# Side chains at the interface of a minibinder and a DUF6438 protein

The target was a DUF6438 domain-containing protein from an unclassified Bacteroides, and the sequence used may represent a single domain of it.

Target sequence: MNHSKITNMFDKSLAGKCFNAILMFLVSTLFFSCSGTRTITDEDLLIELQRTACYGFCPVYTVKIDKNGKGLFEGVENVEKIGRFSFSLKKDELAELENTFLRIDFYQLRNIYDGLVSDLPTTYITYIRDGRRKKIMDYYGAPATLRSLENRIETLVLSKKMKKIK

The starting design was a helical minibinder of 78 residues.

Starting sequence: QSLAQIIAQIRNHIIKIQARIRAAERGLRRRERRRQRGESPRQREIDDTNDEIDRVKLRRLRRMLRELQRALAAALAQ

The site on the target combined strand residues, including Tyr124, Arg133, Lys135 and Met137, with loop residues such as Tyr55, Ile112, Asp114, Ser118, Asp119 and Tyr139. The binder's second helix supplied most of the starting contacts, while His13 of its first helix rested against the target's Tyr55.

All structures and effects described here were derived from computed models, and none was measured. Each variant was built on the working design, the best obtained up to that point, and compared with it.

## The two binder helices

Mutating the binder's Lys16 to Arg appeared to have no effect on predicted binding. Neither side chain made a lasting contact with the target from this position in the first helix, so exchanging one positive group for another had little to act on. The starting design was retained.

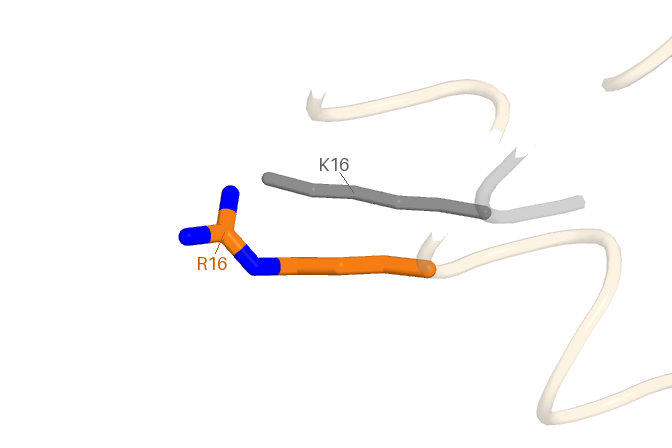
Lys16 to Arg, with the old side chain gray and the new one orange; target residues, blue in the close-ups, are too distant to appear here. Only one of the repeated predictions is pictured each time, with dashes for its possible hydrogen bonds; only those that persist from model to model count as bonds in the text.

With Asn50 to His, Glu52 to Asp and Arg60 to Val made together, the binder was expected to bind far worse. In the working design, Asn50 hydrogen-bonded to the target's Lys135, Glu52 lay against Ile112, and Arg60 formed a salt bridge with Asp114 while resting on Tyr139. The variant could not be placed reliably on the target, and the loss could not be assigned to any one mutation.

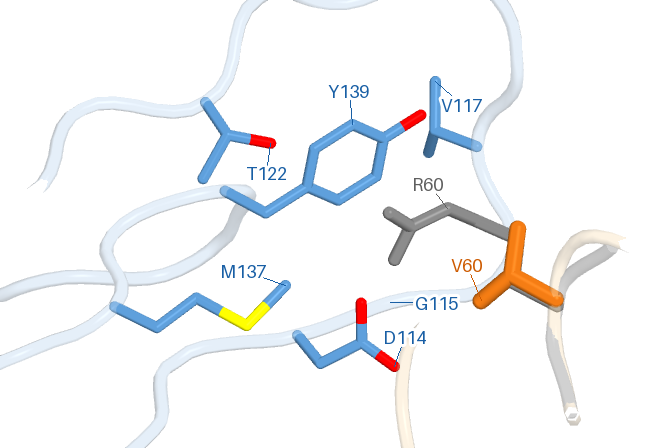
Arg60 to Val, overlaid on the earlier design's pose, near target residues Asp114, Met137 and Tyr139.

When Met64 to Gln was modeled, the complex was stabilized. Methionine had only grazed the target's Ser118, whereas glutamine settled against it. An amide probably suited this polar loop better than a nonpolar side chain of similar length. The Gln64 variant became the working design.

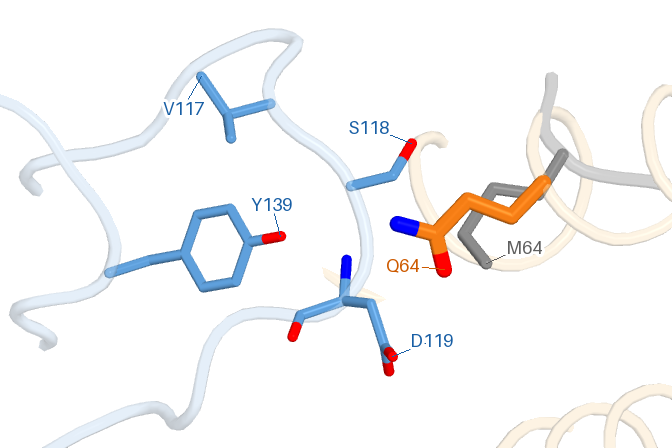
Met64 to Gln beside target residues Ser118 and Asp119.

## Charged contacts along the second helix

Following Arg60 to His, predicted affinity decreased sharply, and no dependable binding orientation emerged. Histidine is shorter than arginine and mostly uncharged at neutral pH, so it was probably unable to reproduce the interaction with the target's Asp114.

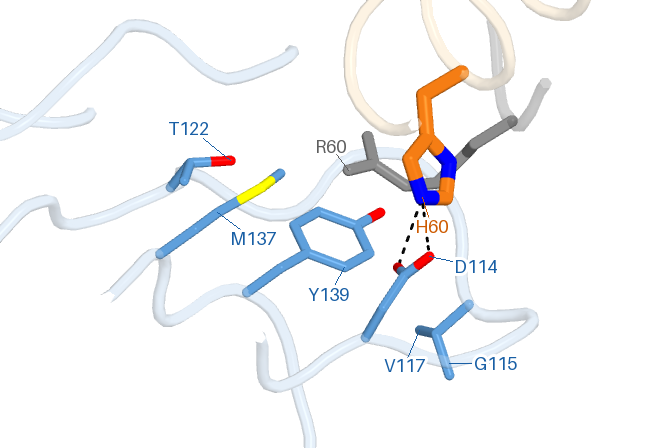
Arg60 to His near target residues Asp114 and Tyr139.

With Ile46 to Asp, the binder was predicted to be a looser partner for the target. Isoleucine had lain against the target's Arg133; aspartate kept that contact and added a salt bridge. The contacts alone therefore did not explain the decline. One possibility was that the ion pair failed to repay the loss of nonpolar surface and the cost of stripping water from two charges. The mutation was discarded.

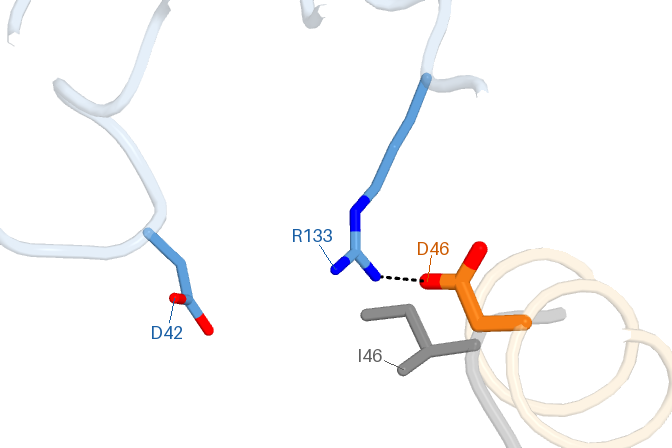
Ile46 to Asp with target residues Arg133 and Asp42.

For the Arg60 to Met variant, the computed strength of binding shrank greatly, and the binder's placement became uncertain. Methionine preserves much of arginine's length and flexibility but has no comparable hydrogen-bond donor. The result suggested that a long side chain was insufficient without a polar tip for the target's Asp114.

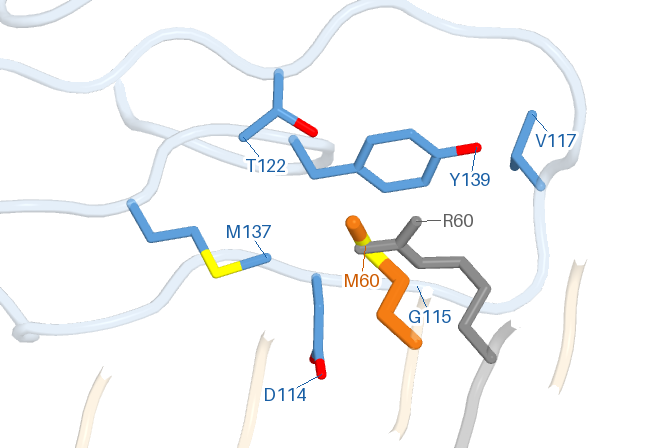
Arg60 to Met near target residues Asp114, Met137 and Tyr139.

The combination of Asn50 to Lys, Lys57 to Leu and Arg63 to Lys appeared to impair predicted binding severely. The binder's Lys57 had only brushed the target's Tyr124, and Arg63 had done the same at Gly115 and Leu116. Lysine at position 50 would have set a positive charge beside the target's Lys135, Asn50's hydrogen-bond partner. Repulsion was plausible, but the variant gave no reliable complex and the mutations were not tested separately.

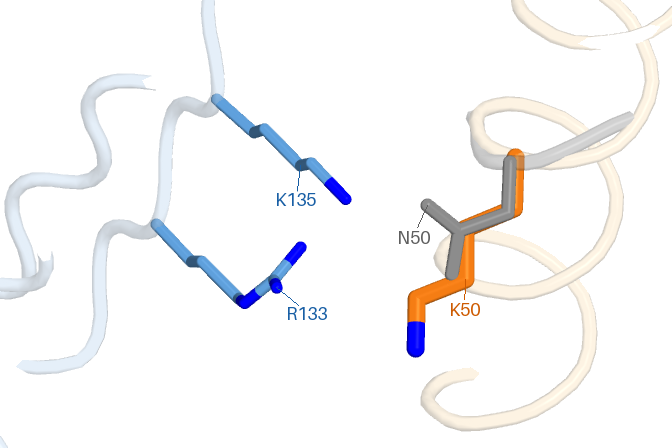
Asn50 to Lys, overlaid on the earlier design's pose, beside target residues Arg133 and Lys135.

## The surface around the target's Ile112 and Met137

Once Glu52 to Arg was introduced, the binder was expected to bind far worse and had no well-defined position on the target. Glutamate had leaned on the target's Ile112 without forming a salt bridge. That contact did not reveal whether the greater length or the reversed charge was responsible.

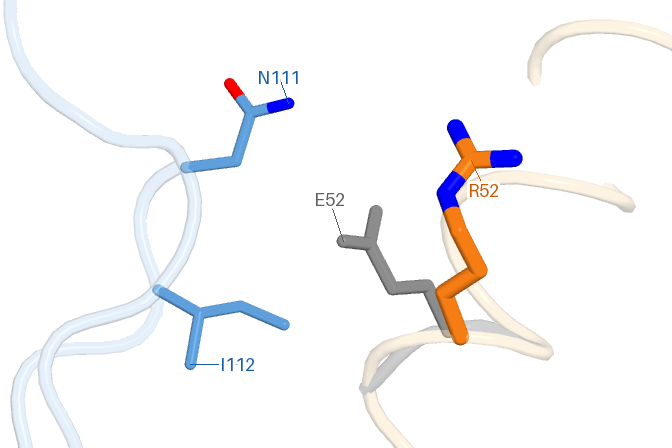
Glu52 to Arg, overlaid on the earlier design's pose, next to target residues Asn111 and Ile112.

When Ile53 to Arg was modeled, the complex was strongly destabilized, leaving no credible arrangement of the two proteins. Isoleucine had nestled among the target's Ile112, Tyr124, Lys135 and Met137. Arginine would have brought a charge into this largely nonpolar patch, close to the like charge of Lys135, which probably accounted for the loss.

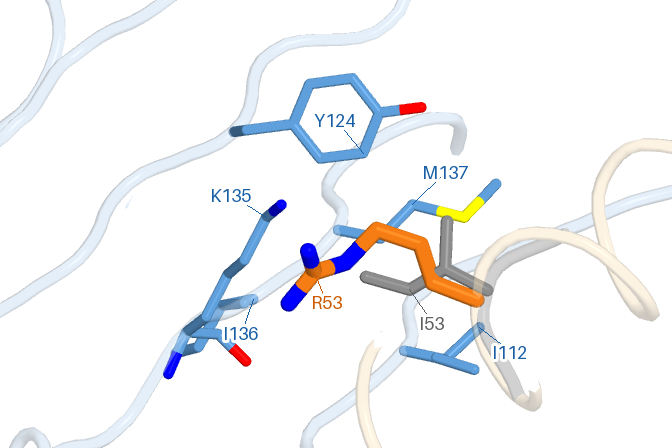
Ile53 to Arg, overlaid on the earlier design's pose, among target residues Ile112, Tyr124, Lys135 and Met137.

Predicted affinity following Val56 to Ile also decreased steeply. Valine had fitted against the target's Ile112 and Asp114, but the variant could not be positioned with any certainty. Isoleucine adds only a methylene group, and the contacts did not explain so large an effect in this design.

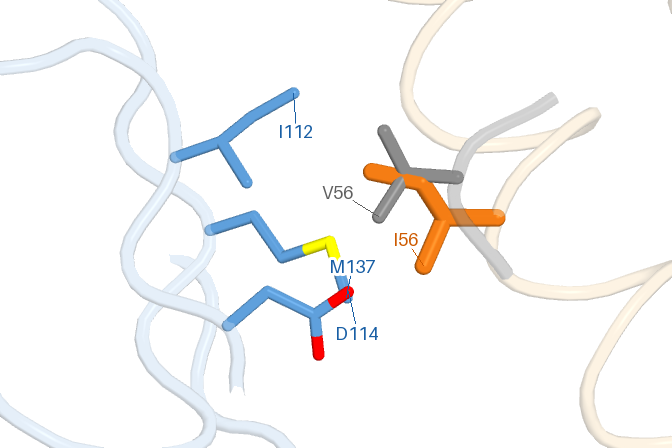
Val56 to Ile with target residues Ile112, Asp114 and Met137.

Engineering Ile53 to Phe made the binder a far tighter predicted partner. Phenylalanine kept isoleucine's contacts with the target's Ile112, Tyr124, Lys135 and Met137 and extended to Ile136. Its broad ring probably covered the patch more completely while keeping it free of added charge. Elsewhere, the binder's Lys16 came to rest on the target's Tyr55, suggesting a small adjustment of the whole binder. Phe53 joined Gln64 in the working design.

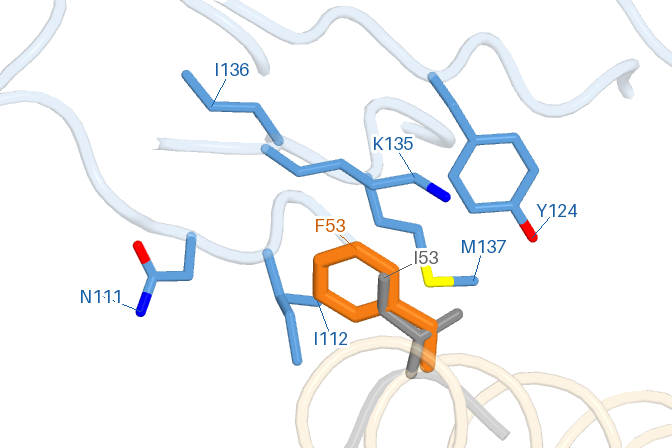
Ile53 to Phe among target residues Ile112, Tyr124, Lys135, Ile136 and Met137.

## The target's Tyr55 loop and Lys135

For the variant carrying Lys16 to Arg, Gly27 to Ala and Asn50 to Asp, the computed strength of binding grew. Arg16 stayed against the target's Tyr55 and added a hydrogen bond to its backbone. Asp50 turned the hydrogen bond with the target's Lys135 into a salt bridge, and the binder's Val56 gained contact with Met137. Position 27 remained clear of the target, although alanine generally stabilizes a helix better than glycine does. The individual contributions were unresolved, and all three mutations were carried forward.

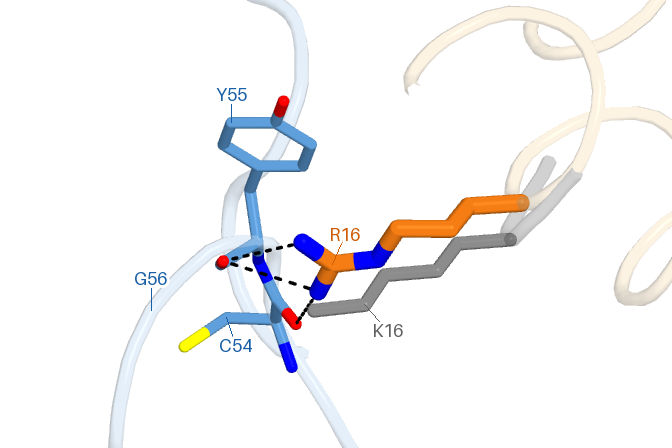
Lys16 to Arg beside target residues Cys54, Tyr55 and Gly56.

Arg16 to Gly appeared to leave predicted binding essentially unchanged. Removing the side chain eliminated both its packing on the target's Tyr55 and the backbone hydrogen bond, so these evidently contributed little. The preceding gain thus more likely came from Asp50, Ala27 or both. The working design kept Arg16.

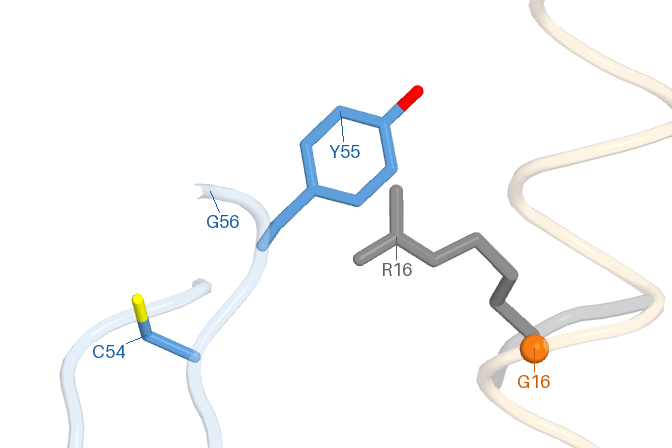
Arg16 to Gly beside target residues Cys54, Tyr55 and Gly56.

## The target's Asp114 loop and Tyr139

With Asp50 to Glu, Arg60 to Gln and Gln64 to Arg made together, the binder was expected to bind about equally well. Glu50 preserved the salt bridge with the target's Lys135 and also lay along that residue. Gln60 remained on Tyr139 and exchanged the salt bridge to Asp114 for a hydrogen bond. Gln64 had by this stage acquired a hydrogen bond to the target's Asp119; Arg64 replaced it with a salt bridge and still touched Ser118. The binder's Lys57 moved its hydrogen bond from Tyr124 to Thr122 and came against Met137.

A charge at position 60 was therefore dispensable in this setting, perhaps because glutamine still donated a hydrogen bond, although the other mutations may have offset a loss. The working design was left as it was.

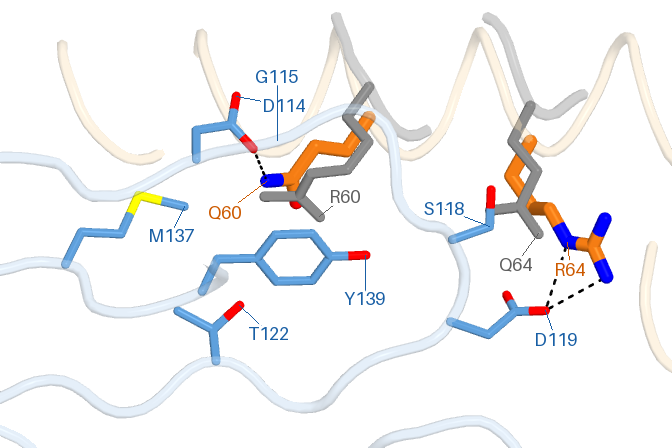
Arg60 to Gln and Gln64 to Arg near target residues Asp114, Ser118, Asp119 and Tyr139.

When Arg60 to Tyr was modeled, the complex was greatly destabilized. Tyrosine maintained no contact with the target, giving up both Asp114 and Tyr139. Its hydroxyl can donate a hydrogen bond, but the rigid ring probably could not present it as the flexible arginine and glutamine presented their donors.

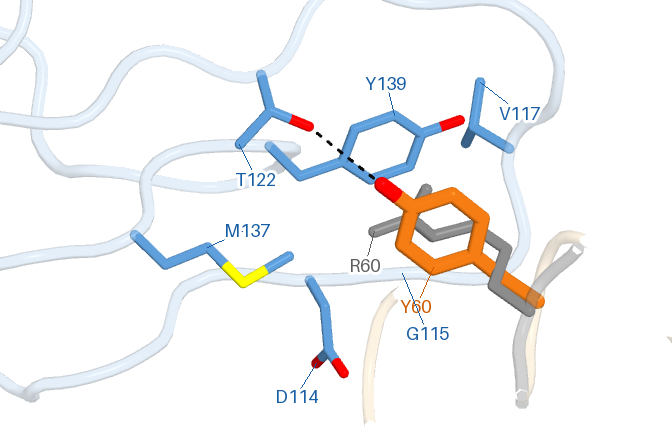
Arg60 to Tyr near target residues Asp114, Met137 and Tyr139.

Following Arg20 to Gln, Val56 to Ile and Arg60 to Leu, predicted affinity decreased. Gln20, in the first helix, lost the hydrogen bond that arginine had made to the backbone of the target's Cys54. Leu60 still rested on Tyr139 but offered nothing to Asp114. Ile56 kept valine's contacts with Ile112, Asp114 and Met137, so the larger residue could be accommodated in this background. The lost polar interactions were a plausible cause, though no mutation was isolated, and the variant was set aside.

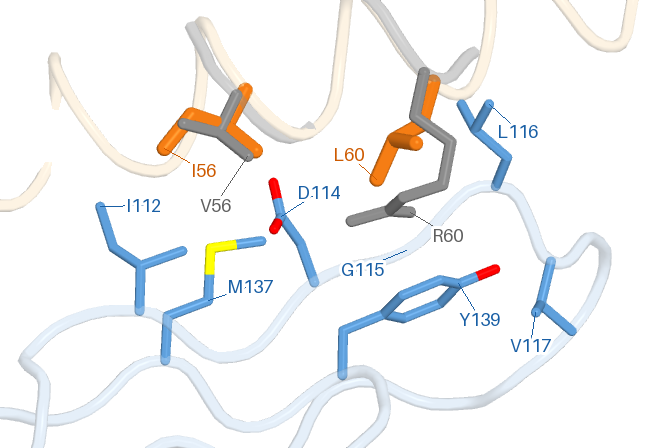
Val56 to Ile and Arg60 to Leu with target residues Ile112, Asp114, Met137 and Tyr139.

## The interface as a whole

The best design carried Lys16 to Arg, Gly27 to Ala, Asn50 to Asp, Ile53 to Phe and Met64 to Gln. It was predicted to bind far better than the starting design, and its interface was modeled with confidence.

Final sequence: QSLAQIIAQIRNHIIRIQARIRAAERALRRRERRRQRGESPRQREIDDTDDEFDRVKLRRLRRQLRELQRALAAALAQ

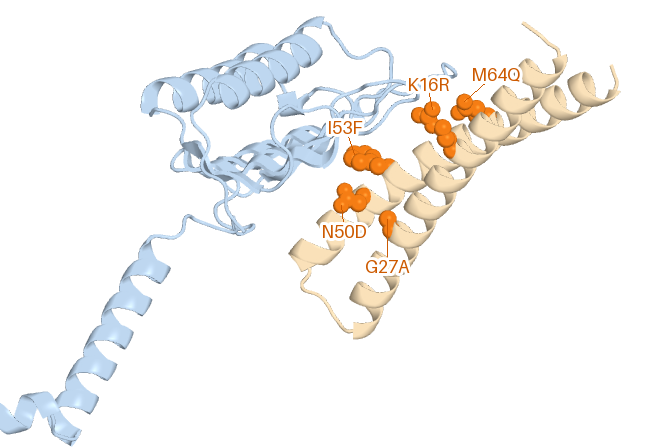
The final complex, with the target pale blue, the binder pale orange and the side chains that differ from the start shown as orange spheres.

The predictions favored an interface carried by the binder's second helix and centered on position 53. There, phenylalanine best covered the target's patch around Ile112, Tyr124 and Met137, and arginine was strongly disfavored. Beside it, Glu52 and Val56 were best retained against Ile112. At position 46, isoleucine was preferred to aspartate, even though aspartate paired with the target's Arg133.

Around this center, the models favored polar partners for the target's charges. Position 60 called for a flexible hydrogen-bond donor directed at Asp114: arginine, or glutamine in the one combination tested. Every variant with histidine, tyrosine or a nonpolar residue there fared worse. An acidic residue at position 50 appeared to suit Lys135, on evidence from combined mutations only, and glutamine at position 64 suited the loop bearing Ser118 and Asp119 better than methionine did. In the first helix, His13 and Arg20 contacted the target's Tyr55 loop but were never varied alone, while position 16 needed no particular side chain to maintain predicted binding.